# Side-chain changes in a minibinder against a probable chorismate pyruvate-lyase

The target was a probable chorismate pyruvate-lyase from Pseudomonadota.

Target sequence: MRIRPHSETWLKRPPRPRVPARLRPWLTDPGSLTARIRSRCSLFSVNVLAQRLAVPHPDEAALLGLRRGELAWLREVLLVADGVPVVFARSILPRHDVRGAWILFQGLGSRPLGAALFADPRIGRKPLACACLDRRDARYHRASAAAAPRRLPLALWARRSLFGLRGRTLLVSEVFLPTILELPT

Starting binder sequence: MENYSKELLIEALREFKEMVEERPEGFHELFPFLLEQAEKIAKSTDDQELYEEARELMLAIAKNAEPEFREKVLKVLEKL

Predicted complex (target, then binder):
């Protein structure tokens, strides 16, 4: 079947009946996801899957004010706890925003930035939003491919945040894998 | 970042220096990365202004780092 590009509805609050109770704190925590994972594992690492120019998804472009078809810097990573992938993360950096402190994001490699981004009050952050991604969404398929050969549920919850610094923006989206719920409390 | 203009690199170095000086506690995990980038710029440029800006970021890191990492930064500065 030919499928038109799917656009997700991103919600400010996770719908209580639909979101598993154990996942809700992960979707709603305003702090650093990296810090939260590190406190629950012995070895945290970042596996970089892609870093290239690409056309963002329509809902990403709309949030960033990009035109249809406009290229932006895409970075996709797995967040890995004790050798187990727990989050598929995706960031979109508009090309015109690669200036000031934002230019160093391109050279991060496998380094996480979450703690620094949340510790500086000059970096603005719009409220978290969440969505349930299923097989109609290309980001679900990217997360599924990155988690292979592990079998995934038919839908995955994600969250996103828009960060800003002196007019420059960075969109971070995080797709939670079921393994996030296996981390100790 | 070898693909960026002098002006973009100076802007980045100055912005990180400002952020480190005002709120260093948020940047401790980033200090090794910032030192690596500043050292690379300082060693790869013949431009005096860019060299001095990279050096100034390293000095800001040294002022705000824990003693063991500060010692590492000072050793890098000595070899420039």
């Amino acid at each position: 079947m030919r499928i038109r590009p799917h656009s997700e509805t991103w919600l400010k609050r996770p719908p209580r009946p639909r979101v598993p109770a154990r996942l809700r704190p992960w979707l709603t925590d305003p702090g650093s996801l990296t810090a939260r994972i590190r406190s629950r594992c012995s070895l945290f690492s970042v596996n970089v899957l892609a870093q290239r120019l690409a056309v963002p998804h329509p809902d990403e472009a709309a949030l960033l004010g990009l035109r249809r078809g406009e290229l932006a810097w895409l970075r996709e990573v797995l967040l890995v706890a004790d050798g187990v992938p727990v989050v598929f993360a995706r960031s979109i950096l508009p090309r015109h925003d690669v200036r000031g402190a934002w230019i160093l994001f391109q050279g991060l490699g496998s380094r996480p930035l979450g703690a620094a981004l949340f510790a500086d009050p000059r970096i603005g952050r719009k409220p978290l939003a969440c969505a349930c991604l299923d097989r109609r969404d290309a980001r679900y398929h990217r997360a599924s491919a990155a988690a292979a050969p592990r079998r995934l549920p038919l839908a995955l919850w994600a969250r996103r945040s828009l960060f800003g610094l002196r007019g420059r923006t960075l969109l971070v989206s995080e797709v939670f894998l079921p393994t996030i719920l296996e981390l100790p409390t | 970042m070898e693909n960026y203009s002098k002006e973009l690199l100076i802007e980045a170095l100055r912005e990180f220096k400002e952020m480190v000086e005002e709120r260093p506690e948020g940047f401790h995990e980033l200090f090794p990365f910032l030192l690596e980038q500043a050292e690379k710029i300082a060693k790869s440029t013949d431009d005096q202004e860019l060299y001095e800006e990279a050096r100034e970021l390293m000095l800001a890191i040294a002022k705000n780092a824990e003693p063991e990492f500060r010692e590492k930064v000072l050793k890098v500065l000595e070899k420039l």

All structures were computed, and each effect reflects how a prediction model rated the interface, not a measurement.

## 1. F27W

Binder F27, in helix 2, rested against target D120. The predicted effect of F27W was positive, and this variant became the working design. W27 hydrogen-bonded to target D120 and reached target L104 and A116. The indole probably suited this mixed patch because it pairs a broad nonpolar face with an NH donor, which phenylalanine lacks.

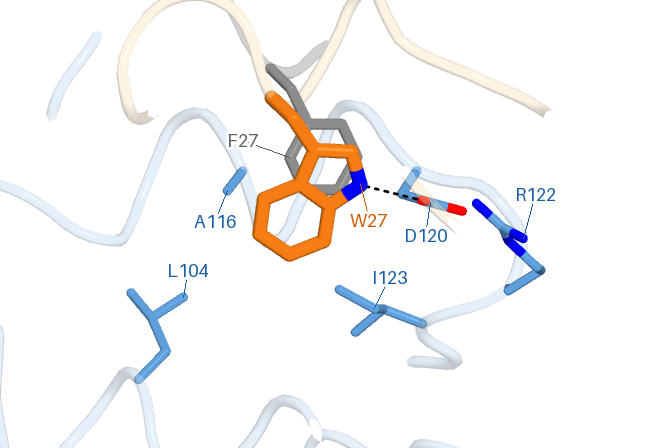
F27W, with the old side chain in gray, the new one in orange, and target residues including L104, A116 and D120 in blue. Each close-up shows one of several predicted models, with close polar atoms joined by dashes; some don't hold up in repeat predictions, and the text doesn't count them.

## 2. L34F

L34F enlarged a helix 2 residue that had no stable contact with the target. Predicted affinity fell sharply, and the change was dropped. F34 only grazed target F105, while binder M19 shifted from target R122 to A101. Among these neighbours, the ring may have added crowding for little contact.

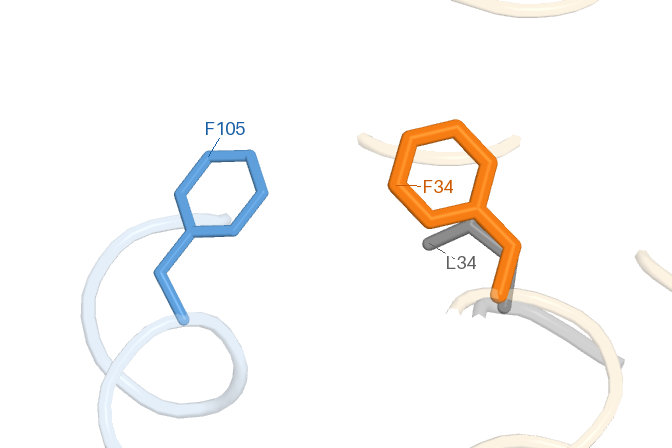
L34F beside target F105.

## 3. F33Y

Binder F33, in helix 2, lay against target L104, G107, L108 and R111. F33Y was predicted to be damaging and was not kept. Y33 hydrogen-bonded to the backbone of target L104 and G107 but lost L108. The new bonds perhaps failed to repay the cost of taking a hydroxyl out of water.

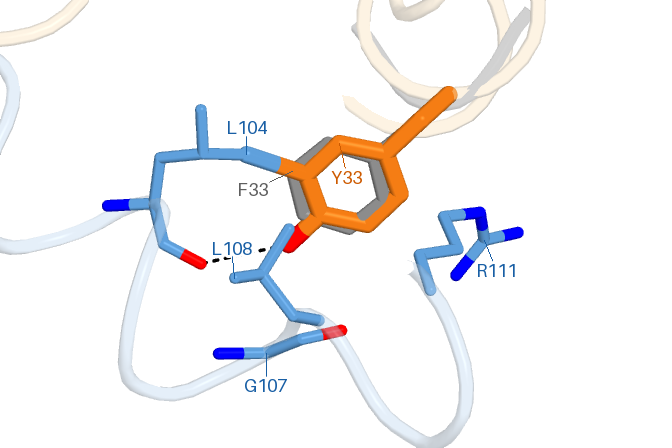
F33Y with target L104, G107, L108 and R111.

## 4. R23Y and F33L

R23Y replaced a binder loop residue touching target P121, close to the positive R122, and F33L removed the ring lying on target L104, G107, L108 and R111. Predicted affinity rose, and both changes entered the working design. Y23 spread across target D120, P121 and R122, while L33 kept its predecessor's contacts except L108. Relief of charge repulsion plausibly helped, although neither change was tested alone.

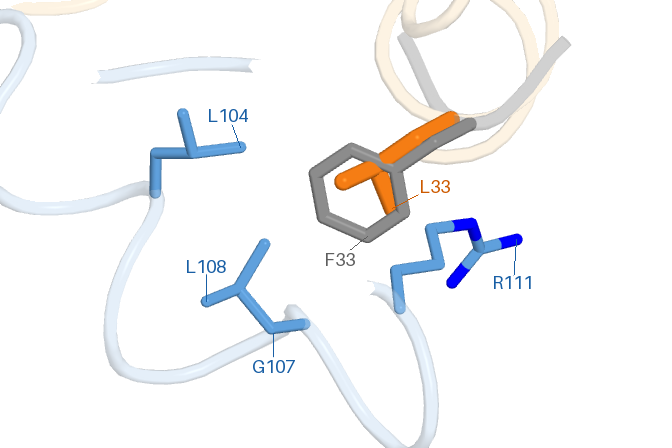
F33L with target L104, G107, L108 and R111.

## 5. Y4I, E11D and L33E

Binder Y4, in the opening loop, touched target V98 and I103. Binder E11, in helix 1, formed a salt bridge with target R99, and binder L33 met target L104, G107 and R111. With all three changed, the variant was far less likely to bind, by the model, and was discarded. The binder docked differently, with I4 at target G69 and L71, D11 at target R95, and E33 at target Q51 and R52. A carboxylate facing nonpolar surface may have disfavored the original placement, but the effects could not be separated.

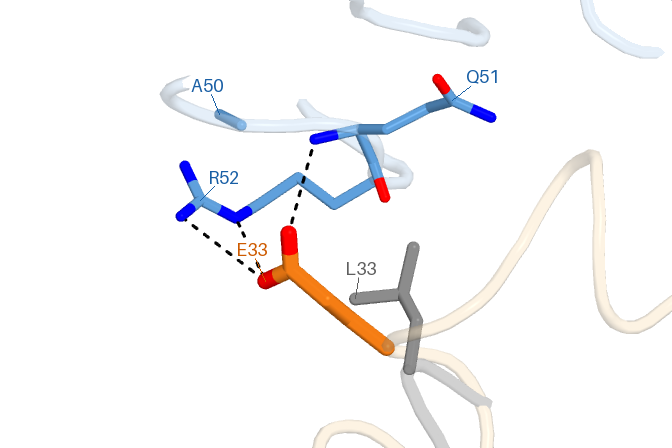
L33E near target A50, Q51 and R52, with the old binder overlaid on the new placement.

## 6. F16R

Binder F16, in helix 1, contacted target A101 and L104. The predicted effect of F16R was strongly negative, so the working design stood. R16 touched the same residues, and binder M19 lost target R122. Placing a charge against nonpolar side chains was the likely cost.

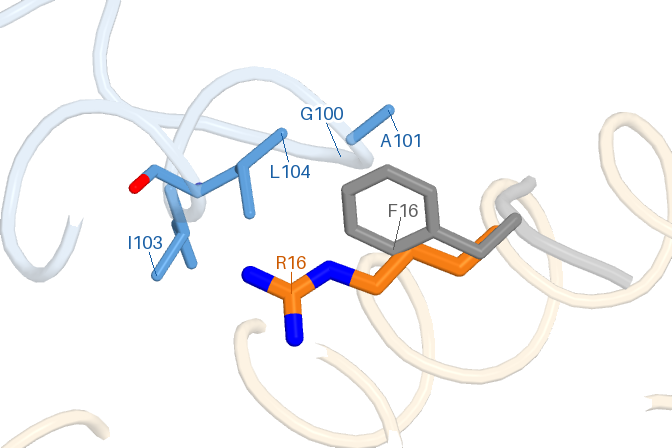
F16R with target G100, A101, I103 and L104.

## 7. M19W and Y23L

Binder M19, in helix 1, sat among target D120, R122, I123 and L165, and binder Y23 covered target D120 through R122. Predicted affinity decreased greatly with M19W and Y23L, and neither was retained. W19 hydrogen-bonded to target D120 and met A101, W102 and L165, while L23 fell short of target R122. Binder W27 lost its own hydrogen bond to target D120, suggesting that the two indoles competed.

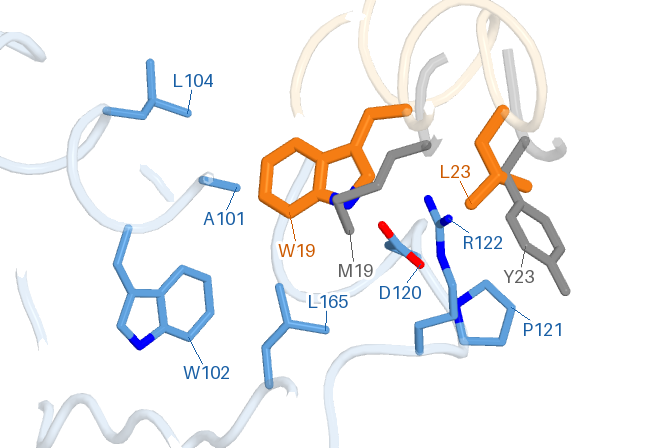
M19W and Y23L with target residues including A101, W102, D120 and R122.

## 8. E2G and W27N

Binder E2, in the opening loop, made no lasting target contact, whereas binder W27 touched target A119 and hydrogen-bonded to D120. Together, E2G and W27N were predicted to be damaging and were set aside. G2 remained out of contact, N27 kept only target A119, and binder E29 lost its salt bridge to target R38. Losing the indole seemed the likelier cause, though it was not isolated.

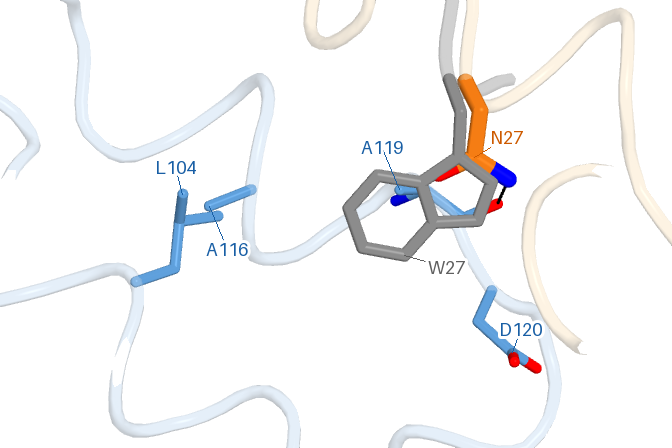
W27N with target L104, A116, A119 and D120.

## 9. W27K

W27K put a flexible, positive side chain where the indole met target A119 and D120. Predicted affinity fell steeply, and W27 stayed. Despite its complementary charge, K27 settled on neither D120 nor any other target residue. The site apparently depended on the packing of a rigid ring.

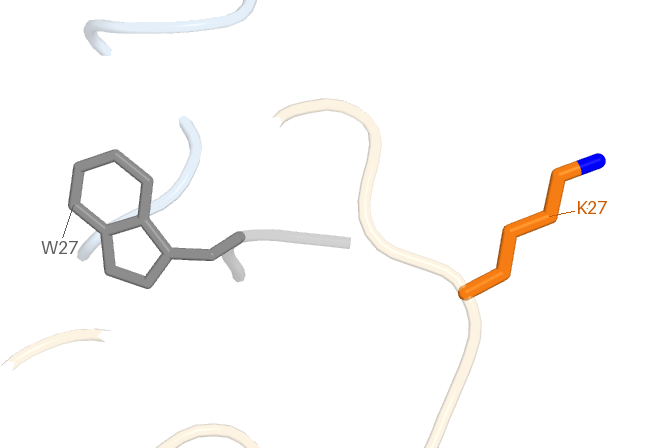
W27K, with the old binder overlaid on the new placement and no target residue near enough to draw.

## 10. M19Q and G26V

Binder M19 contacted target D120, R122, I123 and L165, while binder G26, in helix 2, brushed target A115 and A119. By the model, M19Q with G26V was much less likely to bind, and the pair was dropped. The binder could not be placed reliably, so contacts offered no explanation. Added polarity at binder position 19 or crowding at 26 may have contributed.

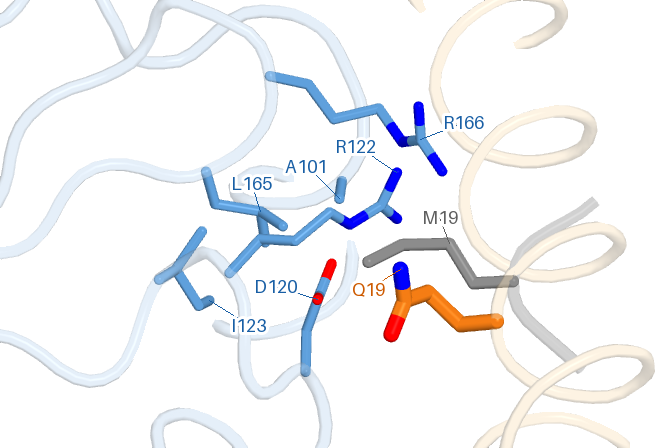
M19Q with target residues including D120, R122, I123 and L165.

## 11. Y23W

Y23W enlarged the binder ring lying over target D120, P121 and R122. Its predicted effect was negative, and Y23 was retained. W23 touched the same residues, but binder M19 lost target R122, so the extra bulk may have disturbed nearby packing.

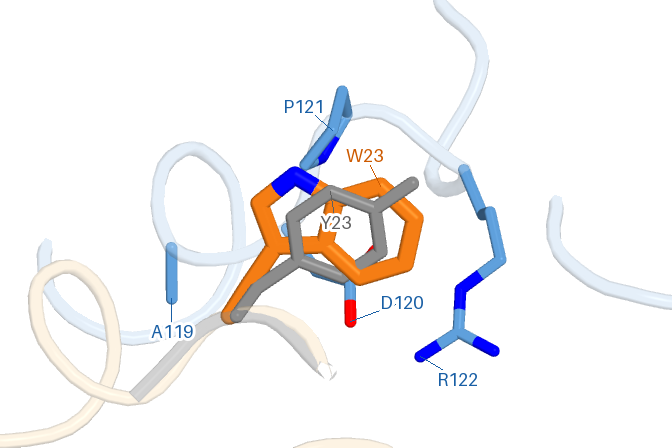
Y23W with target A119, D120, P121 and R122.

## 12. Y23I and L33I

Isoleucine replaced binder Y23, on target D120 through R122, and binder L33, on target L104, G107 and R111. The variant was predicted to be severely damaging and was rejected. I23 only skimmed target R122, and I33 kept just target R111. Isoleucine branches next to the backbone and probably lacked the reach or shape for one or both sites.

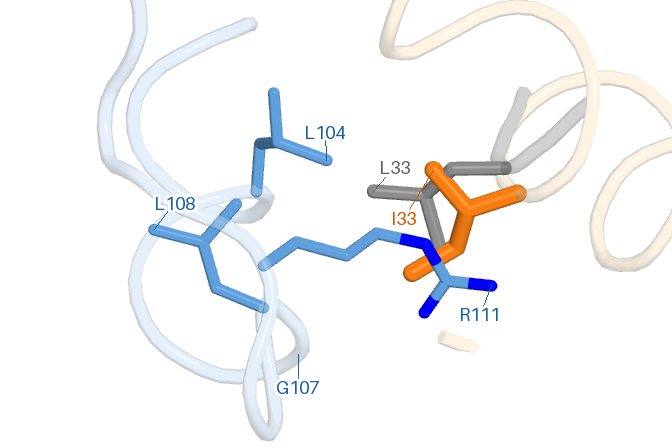
L33I with target L104, G107, L108 and R111.

## 13. E11D, E15Q and M19F

In binder helix 1, E11 paired with target R99, E15 with target R166 and R168, and M19 lay among target D120, R122, I123 and L165. Predicted affinity decreased sharply with the three changes, and none was kept. No dependable complex emerged to show why. Shortening one acid and neutralizing another could have weakened the salt bridges, and the rigid F19 may have fitted poorly.

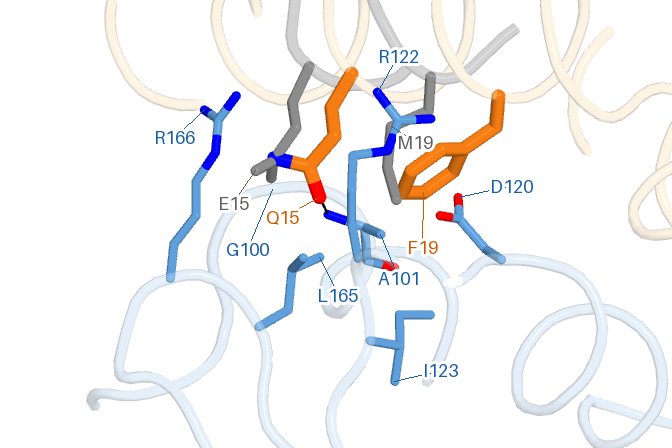
E15Q and M19F with target residues including A101, R122, L165 and R166.

## 14. E22Y

Binder E22, in helix 1, formed a salt bridge with target R122. E22Y had a strongly negative predicted effect and was not adopted. Y22 scarcely reached target R122, and binder M19 lost target D120 and R122. The charge pair probably helped organize this part of the interface.

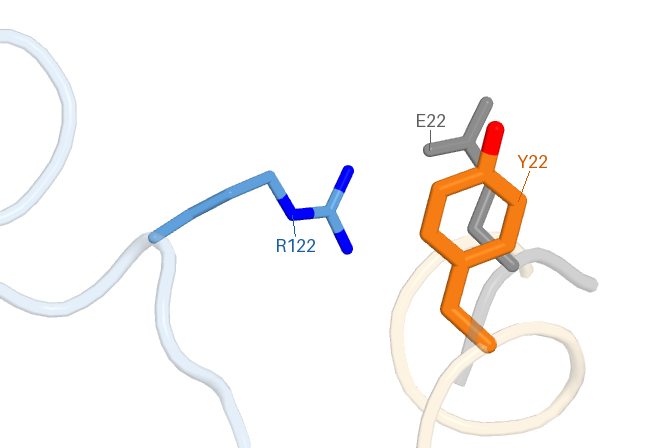
E22Y beside target R122.

## 15. F16A, L30F and L34F

Binder F16 touched target A101 and L104. In binder helix 2, L30 touched target A115 and A116, and L34 had no stable target partner. Predicted affinity increased greatly with the three changes, and the variant became the working design.

F30 added target F105, L108 and R111 to the leucine's contacts, and F34 settled on target L104 and F105. A16 made only glancing contact, and binder M19 moved from target D120 and R122 toward A101. Since L34F had been predicted to be very damaging alone, removing the binder's F16 ring may have made room for it. F30 could also have supplied much of the gain, so no single change could be credited.

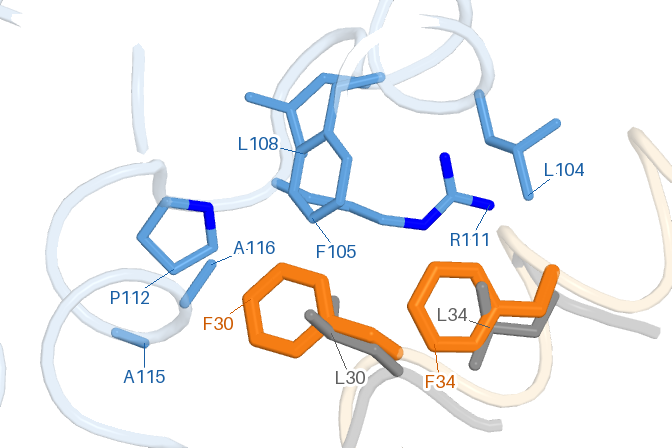
L30F and L34F with target residues including L104, F105, L108 and R111.

## 16. L8E, E15W and E18D

In helix 1, binder L8 lightly touched target R99 and I103. Binder E15 bonded to the backbone of target A101 and paired with R166 and R168, while binder E18 bridged target R122 and R166. The three changes were predicted to be highly damaging, and the working design stood. The model found no trustworthy arrangement, leaving the cause uncertain, though disrupted pairing with the target's arginines was plausible.

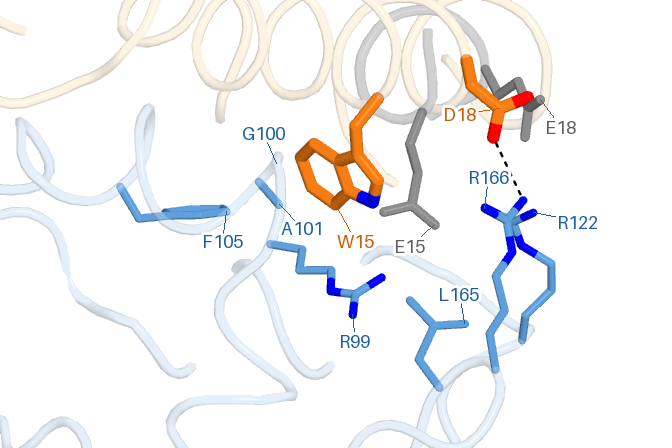
E15W and E18D with target residues including A101, R122 and R166.

## The best design and what the predictions favor

Variant 15 was the best overall, with predicted affinity far above that of the start and a confidently modelled interface. It carried F16A, R23Y, W27 in place of F27, L30F, F33L and L34F.

Final binder sequence: MENYSKELLIEALREAKEMVEEYPEGWHEFFPLFLEQAEKIAKSTDDQELYEEARELMLAIAKNAEPEFREKVLKVLEKL

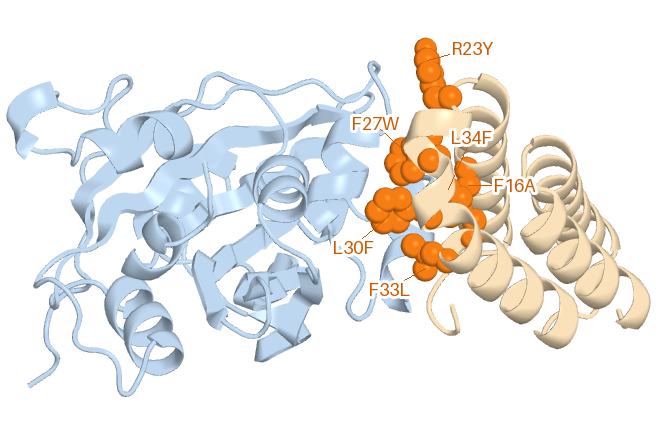
The final complex, with the target in pale blue, the binder in pale orange, and side chains that differ from the start as orange spheres.

The predictions favor a nonpolar face on binder helix 2, with F30, L33 and F34 covering the patch around target L104, F105 and L108. The two phenylalanines were favorable as a set with the small binder A16. Nearby, binder W27 supplies both packing and a hydrogen bond to target D120, and binder Y23 covers target D120 through R122. Binder Y4 and A12 extend the nonpolar contact to target I103.

Around this core, the predictions favor binder glutamates facing target arginines: E11 with R99, E15 with R166 and R168, E18 with R122 and R166, E22 with R122, E29 with R38, and E36 with R111. Of these, only E22 was changed alone.

In the binder, the predictions argue against arginine at 16, tyrosine at 22 or 33, tryptophan at 23, lysine at 27, and phenylalanine at 34 without its companion changes. They also favor keeping the flexible M19 and avoiding aliphatic residues at 23, although that evidence came only from combined changes.